# A nanobody against a Streptomyces tetratricopeptide repeat protein

The target is a tetratricopeptide repeat protein from Streptomyces: MWAGRGEWLCAQEWARLLAGQGCEEQALEVLAPYVATGWWTAVRTTAELLESWGRADEAIVLSRSRLEAGHPLALEFHARLLARHGRDDEAFDLLRPHIQD

The starting nanobody, numbered sequentially along its chain, is: QVQLVESGGGLVQPGGRLRLSCAASGFSRSVLLKQWYRQSPGTERELVAAIFVLLGVTDYGDSVKGRFTISRDNAKTTVYLEMNSLKPEDTATYYCSANIGRENYWGRGTQVTVSS

Predicted structure:
């Protein structure tokens, strides 16, 4: 199990402050230990930061790396991310096997 | 000048092993994502493996999972692809790619041929 709830919240806020100052690499370094565990919340947070910096390709690869880990929201997040960046056909192909009617 | 140079390709028998290297130069330490792609004549490029150097995250194409391993050196300037249990279907030109800043760079490729 990762660090406790409070420790993550501090790391997340610290990374957000660094991001606001344009310190992208430092923000990623703060989040890296949490992302390395595969924890969905950390992966999602990091992918969102990358996207906000215009680094969508990296966000997409990171998000895809955790689809098979099976987090309930990972599929929806990845599909939405693809669609926001002009990869609608890939998003449809991803979701098709999971859609009823 | 950013340069990506692949090496380690060659001819190997089915079931064999190879180790590819991708050396990067002329880049900042903000390189986050490095990838291996491959392409056979008449086909589109296919993702083989990806590594987030700073995040410690890896991912693989479905056809190579369990057989290939992507890794990096301690200086994080060279990325490797360990290829085991090679099959004729793995025959391709293998390309290294890196996202540096907001730009994507490609190497010239190294040939891997798996045949008797």
């Amino acid at each position: 199990m990762w660090a406790g709830r409070g420790e993550w919240l501090c790391a997340q806020e610290w990374a957000r402050l660094l991001a606001g100052q344009g310190c992208e690499e430092q923000a990623l370094e703060v989040l890296a230990p949490y992302v390395a565990t595969g924890w969905w919340t950390a992966v999602r947070t990091t992918a969102e930061l990358l996207e906000s910096w215009g680094r969508a390709d990296e966000a997409i690869v990171l998000s895809r790396s955790r689809l098979e880990a099976g987090h309930p929201l990972a599929l929806e997040f990845h599909a939405r991310l693809l669609a926001r960046h002009g990869r609608d056909d890939e998003a449809f192909d991803l979701l098709r096997p999971h859609i009823q009617d | 000048q950013v340069q990506l140079v692949e090496s380690g390709g060659g001819l190997v028998q089915p079931g064999g092993r190879l180790r590819l290297s991708c050396a990067a130069s002329g880049f900042s330490r903000s390189v986050l994502l490095k990838q291996w792609y491959r392409q056979s004549p008449g086909t589109e490029r296919e993702l083989v493996a990806a590594i987030f150097v700073l995040l410690g995250v890896t991912d693989y194409g479905d056809s190579v999972k369990g057989r290939f391993t992507i890794s990096r050196d301690n200086a994080k300037t060279t990325v490797y692809l360990e290829m085991n249990s090679l099959k004729p279907e793995d025959t391709a030109t293998y390309y290294c790619s890196a996202n540096i800043g907001r730009e994507n760079y490609w190497g010239r490729g190294t040939q891997v041929t798996v045949s008797s």

All structures and outcomes described here are computed predictions, not laboratory measurements.

## The CDRs along the target's helices

Think of L33Q/L55D as a large downgrade to predicted binding. In the parent, L33 of CDR1 rests against target E58 and V61, while L55 of CDR2 covers target A32, V35 and L62. The variant has no reliable pose, plausibly because polar side chains are costly to bury against this largely nonpolar surface.

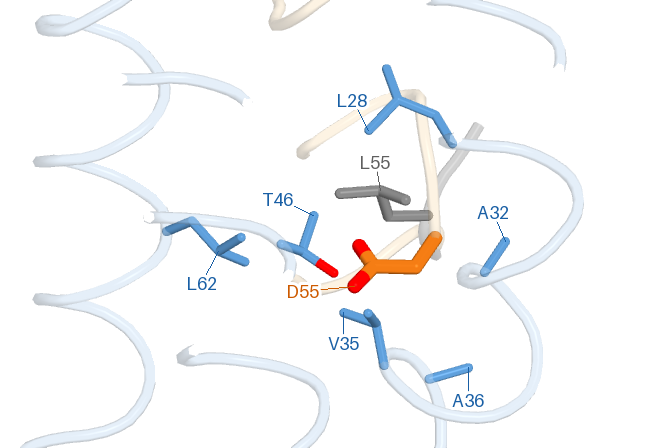
L55D is overlaid on the parent's pose near target A32, V35 and L62, with the old side chain gray, the new one orange and target residues blue. Here and below, any dashes link polar atoms that lie close in one sampled model; a bond that most other predictions lack is treated as absent in the text.

Relative to the parent, L54K/N99D/R102L greatly weakens the modelled association. The parent's L54 in CDR2 touches target E25. In CDR3, N99 meets target E58, and R102 forms a salt bridge with target E24 and a hydrogen bond to the backbone of target W53. The variant cannot be placed with confidence. Removing a salt bridge and setting an acid beside a glutamate could both contribute.

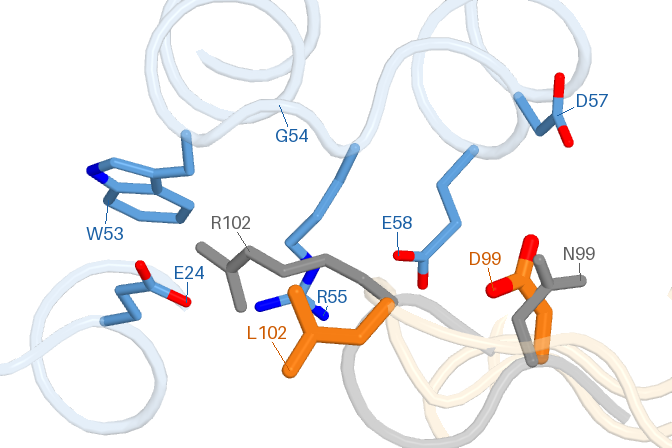
R102L and N99D are overlaid on the parent's pose beside target E24, W53 and E58.

S30Y/V57D is flagged for a large predicted loss of affinity. S30 of CDR1 only grazes target E25 in the parent, whereas V57 of CDR2 lies against target L62. No dependable pose emerges. A carboxylate is a poor partner for leucine, although the bulky tyrosine may share the blame.

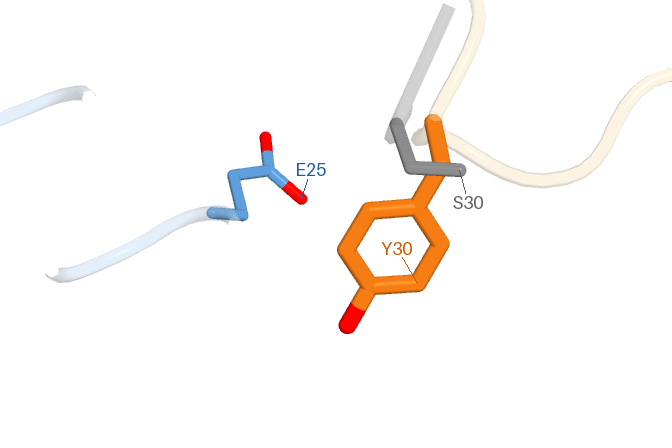
S30Y is superimposed on the parent's pose next to target E25.

Introduced into this binder, N99R is a predicted setback for binding. The parent's N99 touches target E58, so a positive charge might seem suitable, yet the variant finds no convincing pose. The contacts do not explain why.

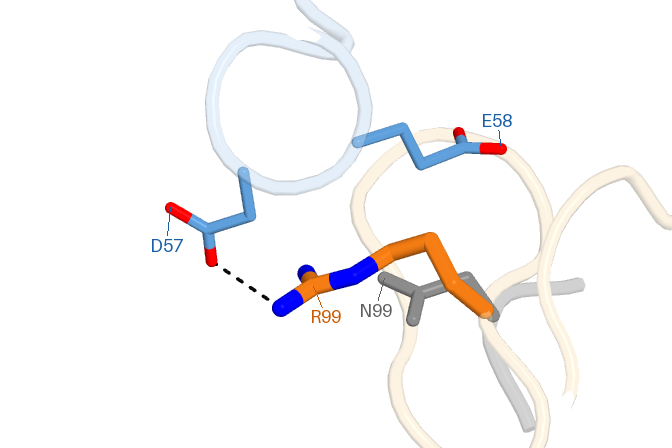
N99R is shown with target D57 and E58.

Introducing V31P/F52I/L54A is expected to raise binding, and this variant becomes the parent. I52 keeps the contacts of F52 with target E58 and V61 but leaves L62, and position 54 trades target E25 for L28. Position 31 in CDR1 has no steady contact before or after.

The pose shifts, bringing binder K34, A50 and L55 against target E58, V61 and L28, respectively, while L33 leaves target E58 and V61 and D59 leaves target S65. Smaller CDR2 side chains may let the loop settle better, but no replacement is tested alone.

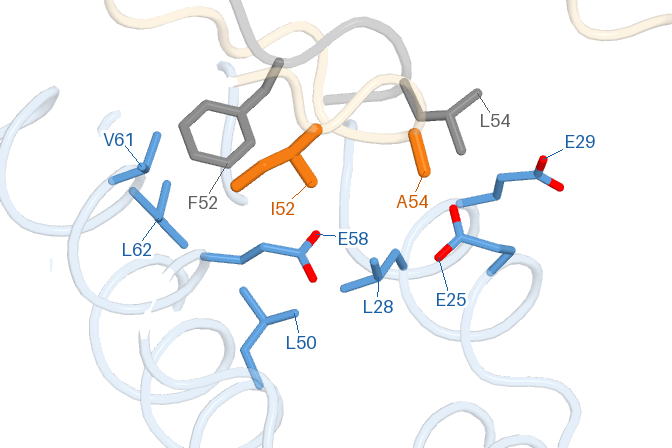
F52I and L54A appear with target E25, L28, E58, V61 and L62.

## Around target D57 and E58, and the neighboring nonpolar surface

Think of L32S/N99R as a large upgrade to predicted binding; both replacements are carried forward. Position 32 in CDR1 exchanges a contact with target E25 for a hydrogen bond to target E58. Where N99 only brushed target R55, R99 forms a salt bridge with target D57 and a hydrogen bond to the backbone of target G54, in a loop.

Binder L33 and D59 regain target E58 and S65, respectively, while K34 loses target E58 and L55 loses target L62. Since N99R alone is unfavorable in the starting design, its value probably depends on the shifted pose, on S32, or on both.

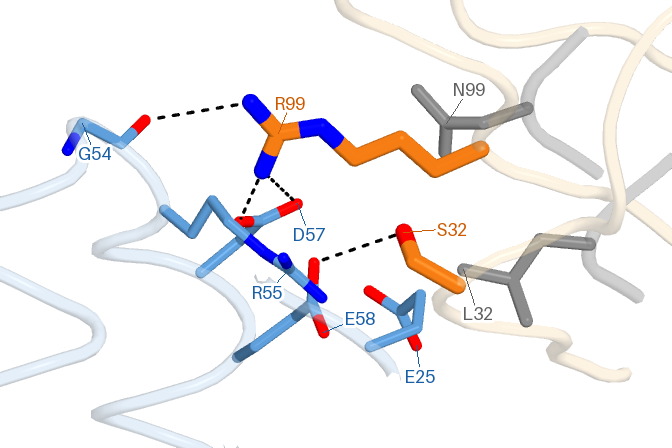
N99R and L32S appear near target G54, D57 and E58, with the old binder laid onto the new pose.

Relative to the parent, S32F/L55K/V57I sharply weakens the predicted association, leaving no reliable pose. Phenylalanine cannot supply the hydrogen bond from S32 to target E58, and lysine puts a charge where L55 nestles among target L28, A32 and T46. V57I, beside target L62, is chemically milder, but its effect cannot be separated.

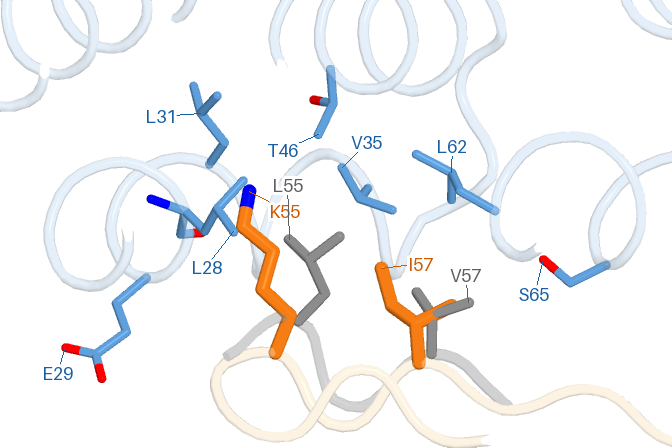
L55K and V57I are overlaid on the parent's pose near target L28, T46 and L62.

K34F is flagged for a predicted gain in affinity and joins the parent. Neither side chain at this CDR1 position touches the target steadily, and the only new interaction brings binder D62 near the like charge of target E68. The contacts do not account for the gain.

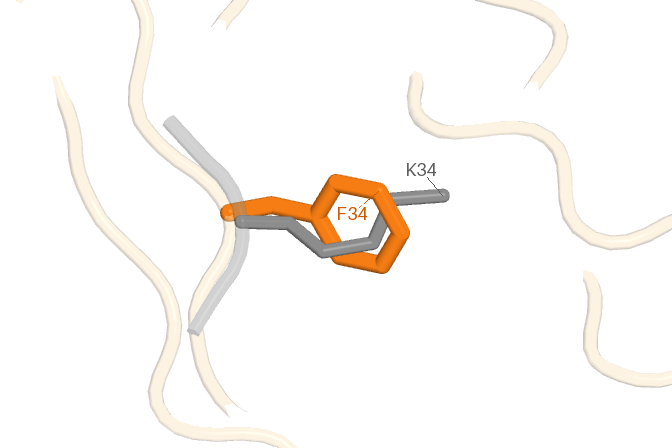
K34F is shown with no target residue close enough to be drawn.

## CDR2 and the helix bearing target V61, L62 and R64

Introduced into this binder, S32Y/D59W is a major setback for modelled binding. Y32 lies against target E25 and R55 instead of bonding to E58. In CDR2, W59 still touches target R64 and S65 and adds a hydrogen bond to target E68, but the salt bridge from D59 to R64 disappears. Target R64 also loses its bonds to the binder's framework, at D62 and the Y60 backbone, suggesting that D59 supports a polar network.

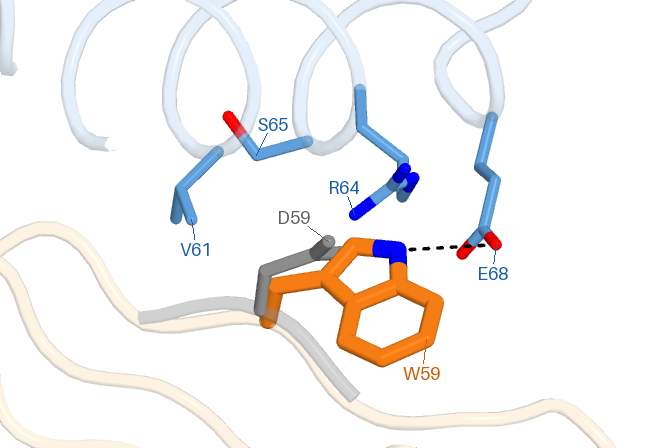
D59W appears with target V61, R64, S65 and E68.

Introducing S32K/L33K/I52R is expected to lower binding steeply. All three parent residues meet target E58, and I52 also touches target V61 and L62. The variant has no trustworthy pose. Despite the nearby acid, long cationic side chains probably crowd this site and repel one another.

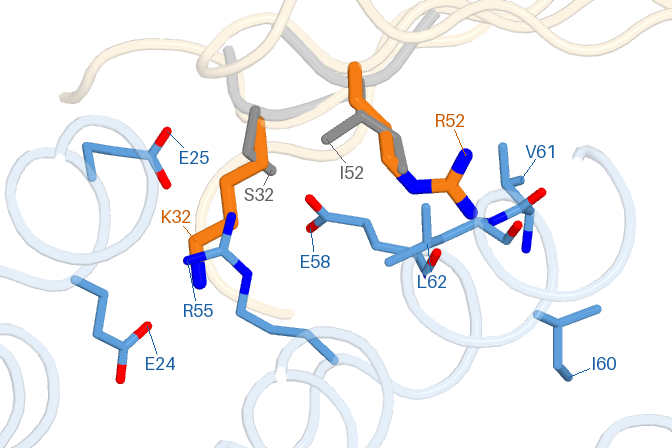
I52R and S32K are superimposed on the parent's pose near target E58, V61 and L62.

Think of V57T/D59Q as a downgrade to predicted binding. T57 retains the contact with target L62. Q59 touches target V61 and R64 but, being neutral, cannot replace the salt bridge, and binder Y60 and D62 again lose their bonds to R64. The disrupted network is a likely cause, though threonine's polarity may also cost something.

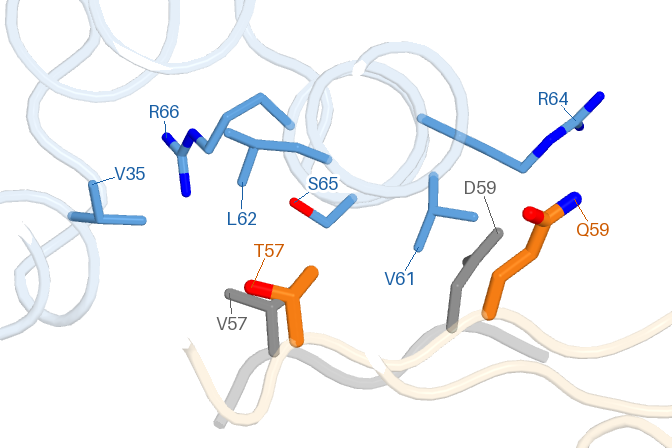
D59Q and V57T are shown with target V61, L62, R64 and S65.

Relative to the parent, I52W greatly weakens the computed association. Tryptophan keeps target E58 and V61 but exchanges L62 for D57, and the pose shifts. Binder S32 and L33 lose target E58, and A50 loses target V61; new contacts from L55 and D59 do not compensate. This single replacement suggests that the indole is too large to fit without displacing its neighbors.

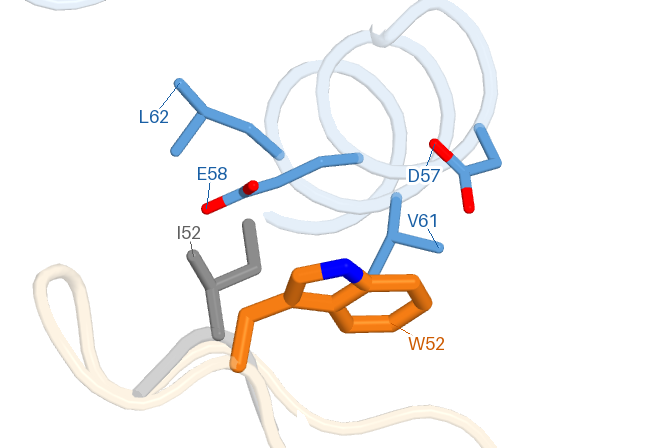
I52W appears among target D57, E58, V61 and L62.

V57Y/D59Y is flagged for a large predicted drop in affinity. Y57 stays on target L62 and adds a hydrogen bond to target S65. Y59 touches target V61 and R64, but R64 loses its bonds to binder positions 59, 60 and 62. The added hydrogen bond appears a poor exchange for that network.

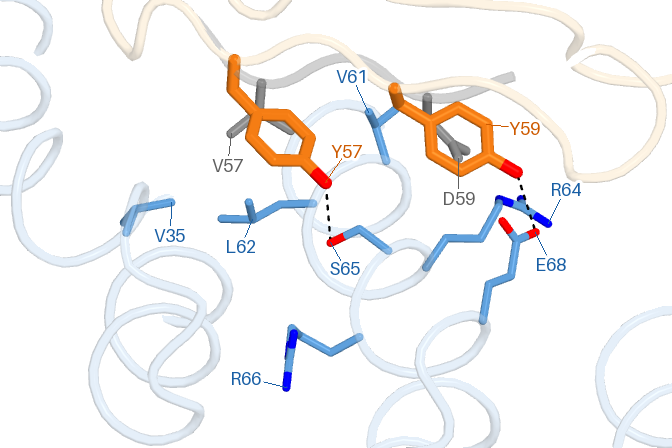
D59Y and V57Y are shown with target V61, L62, R64 and S65.

Introduced into this binder, S32Y/A50Y/I52D is a severe predicted setback, with no dependable pose. The hydroxyl of S32 at target E58 and the methyl of A50, in CDR2, at target V61 both give way to large rings. Aspartate replaces a nonpolar contact with target E58, V61 and L62. Crowding and charge repulsion are both plausible.

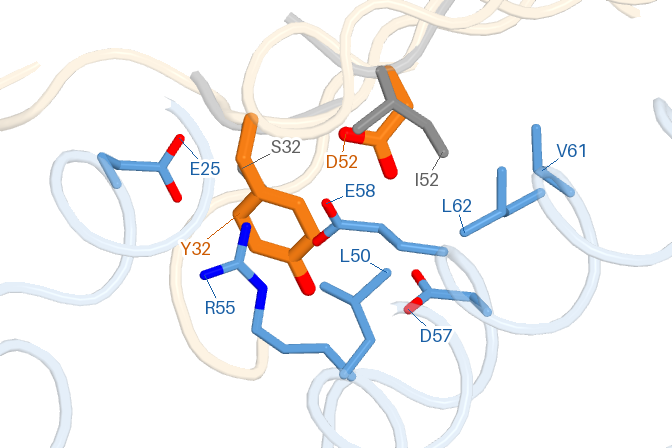
I52D and S32Y are overlaid on the parent's pose near target E58, V61 and L62.

Introducing L55Y/D59F is expected to lower binding substantially, and the variant cannot be placed reliably. Tyrosine may fit poorly where L55 meets target L28, A32 and T46, while phenylalanine has no charge to pair with target R64.

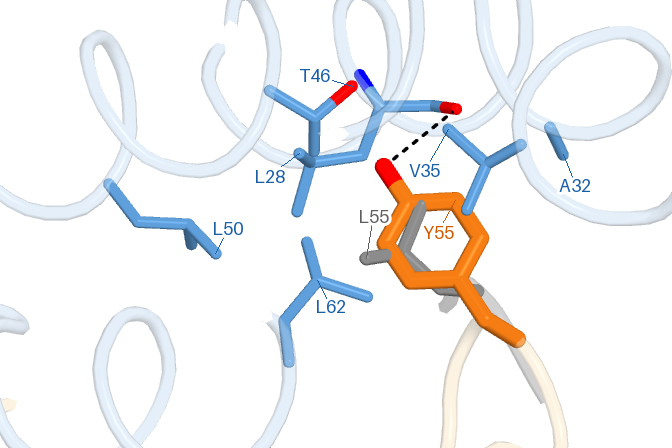
L55Y is shown among target L28, A32, V35 and T46.

## CDR1 and its neighbors at target E58

Think of L33D/D59G as a large downgrade to predicted binding. D33 still touches target E58, but now sets one negative charge against another, and binder S32 loses its hydrogen bond there. G59 gives up target R64 and S65 and only skims V61, while the binder's Y60 backbone releases R64. Either site could explain the loss.

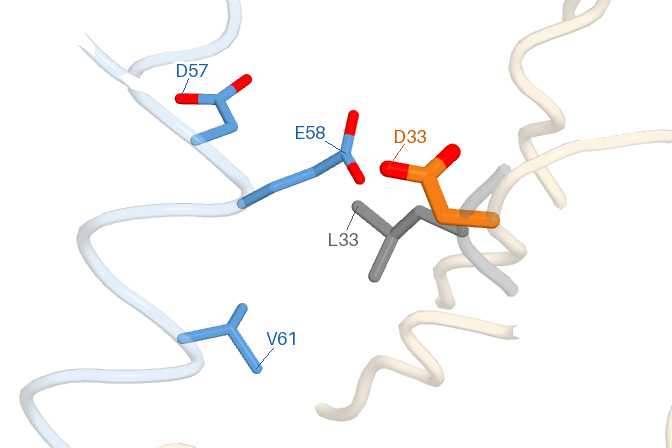
L33D appears beside target D57, E58 and V61.

Relative to the parent, L33I/R99K leaves the predicted association about the same, and the parent is kept. I33 retains target E58 and adds V61. K99 preserves the salt bridges that R99 makes with target D57 and E58, but lacks its hydrogen bond to target G54 and its closeness to the positive target R55. Charge may matter more here than the particular basic residue.

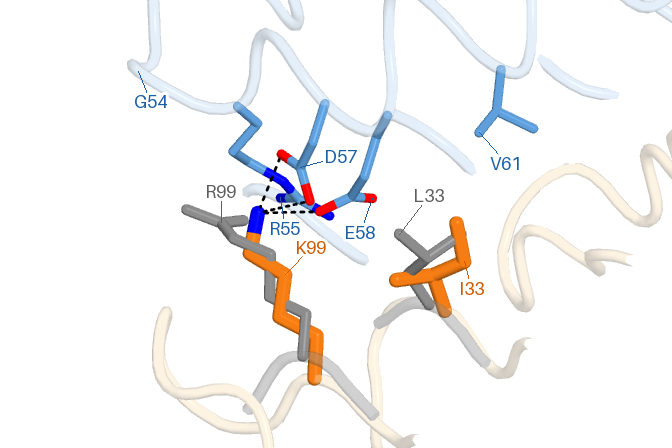
R99K and L33I are shown with target G54, D57, E58 and V61.

S32L/D59E is flagged for a predicted loss of affinity. L32 touches target E25 and R55 in place of the hydrogen bond to E58. E59 keeps the salt bridge with target R64 but leaves S65. Binder Y60 and D62 lose their bonds to R64, as does R99 to target G54. The acid's length may matter as well as its charge, although losing serine could be enough.

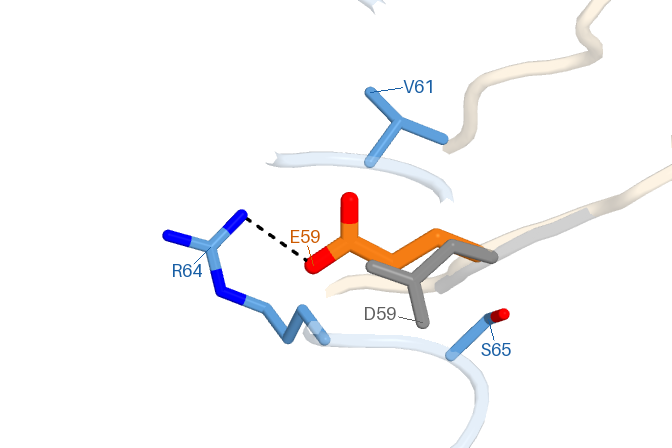
D59E appears with target V61, R64 and S65.

Introduced into this binder, S32N/I52N/N104S is a major setback for predicted binding. N32 scarcely reaches target E58. N52 forms a hydrogen bond to that glutamate but abandons target V61 and L62, and binder R99 loses its bond to target G54. Position 104 in CDR3 gives up only a faint contact with target D57, so the other two replacements are the likelier causes.

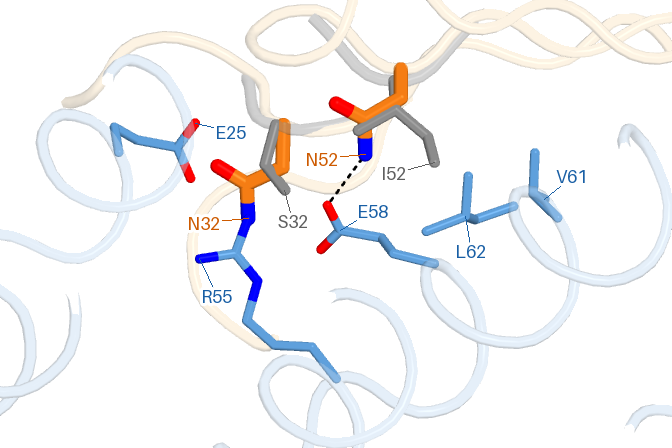
I52N and S32N are shown with target E25, R55, E58, V61 and L62.

## The interface as a whole

The best design carries V31P/L32S/K34F/F52I/L54A/N99R. Its interface is modelled with confidence, and it is predicted to bind far better than the starting nanobody.

Its sequence is: QVQLVESGGGLVQPGGRLRLSCAASGFSRSPSLFQWYRQSPGTERELVAAIIVALGVTDYGDSVKGRFTISRDNAKTTVYLEMNSLKPEDTATYYCSARIGRENYWGRGTQVTVSS

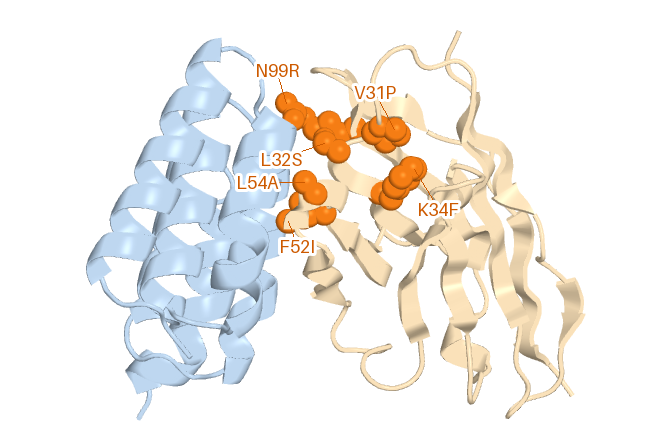
The final complex shows the target in pale blue and the binder in pale orange, with side chains that differ from the start as orange spheres.

The predictions favor small or medium aliphatic side chains across the nonpolar part of the site: binder A50, I52 and V57 over target V61 and L62, A54 against target L28, and L55 among target L28, A32 and T46.

Around that surface, they favor matched polar partners. The target's acidic D57 and E58 suit serine at binder position 32, leucine or isoleucine at 33 and, in this pose, arginine or lysine at 99. Target R64 suits aspartate at 59, supported by the binder's Y60 backbone and D62, while binder K65 pairs with target E68. Phenylalanine at 34 helps for reasons the contacts do not reveal.

The predictions disfavor tryptophan at 52 and every variant that replaces S32 or D59. They also argue against charges at binder positions 33, 52, 55 and 57 and aromatic rings at 50, 55 and 57. Apart from I52W, these cautions rest on combined replacements, so each position's share remains an inference.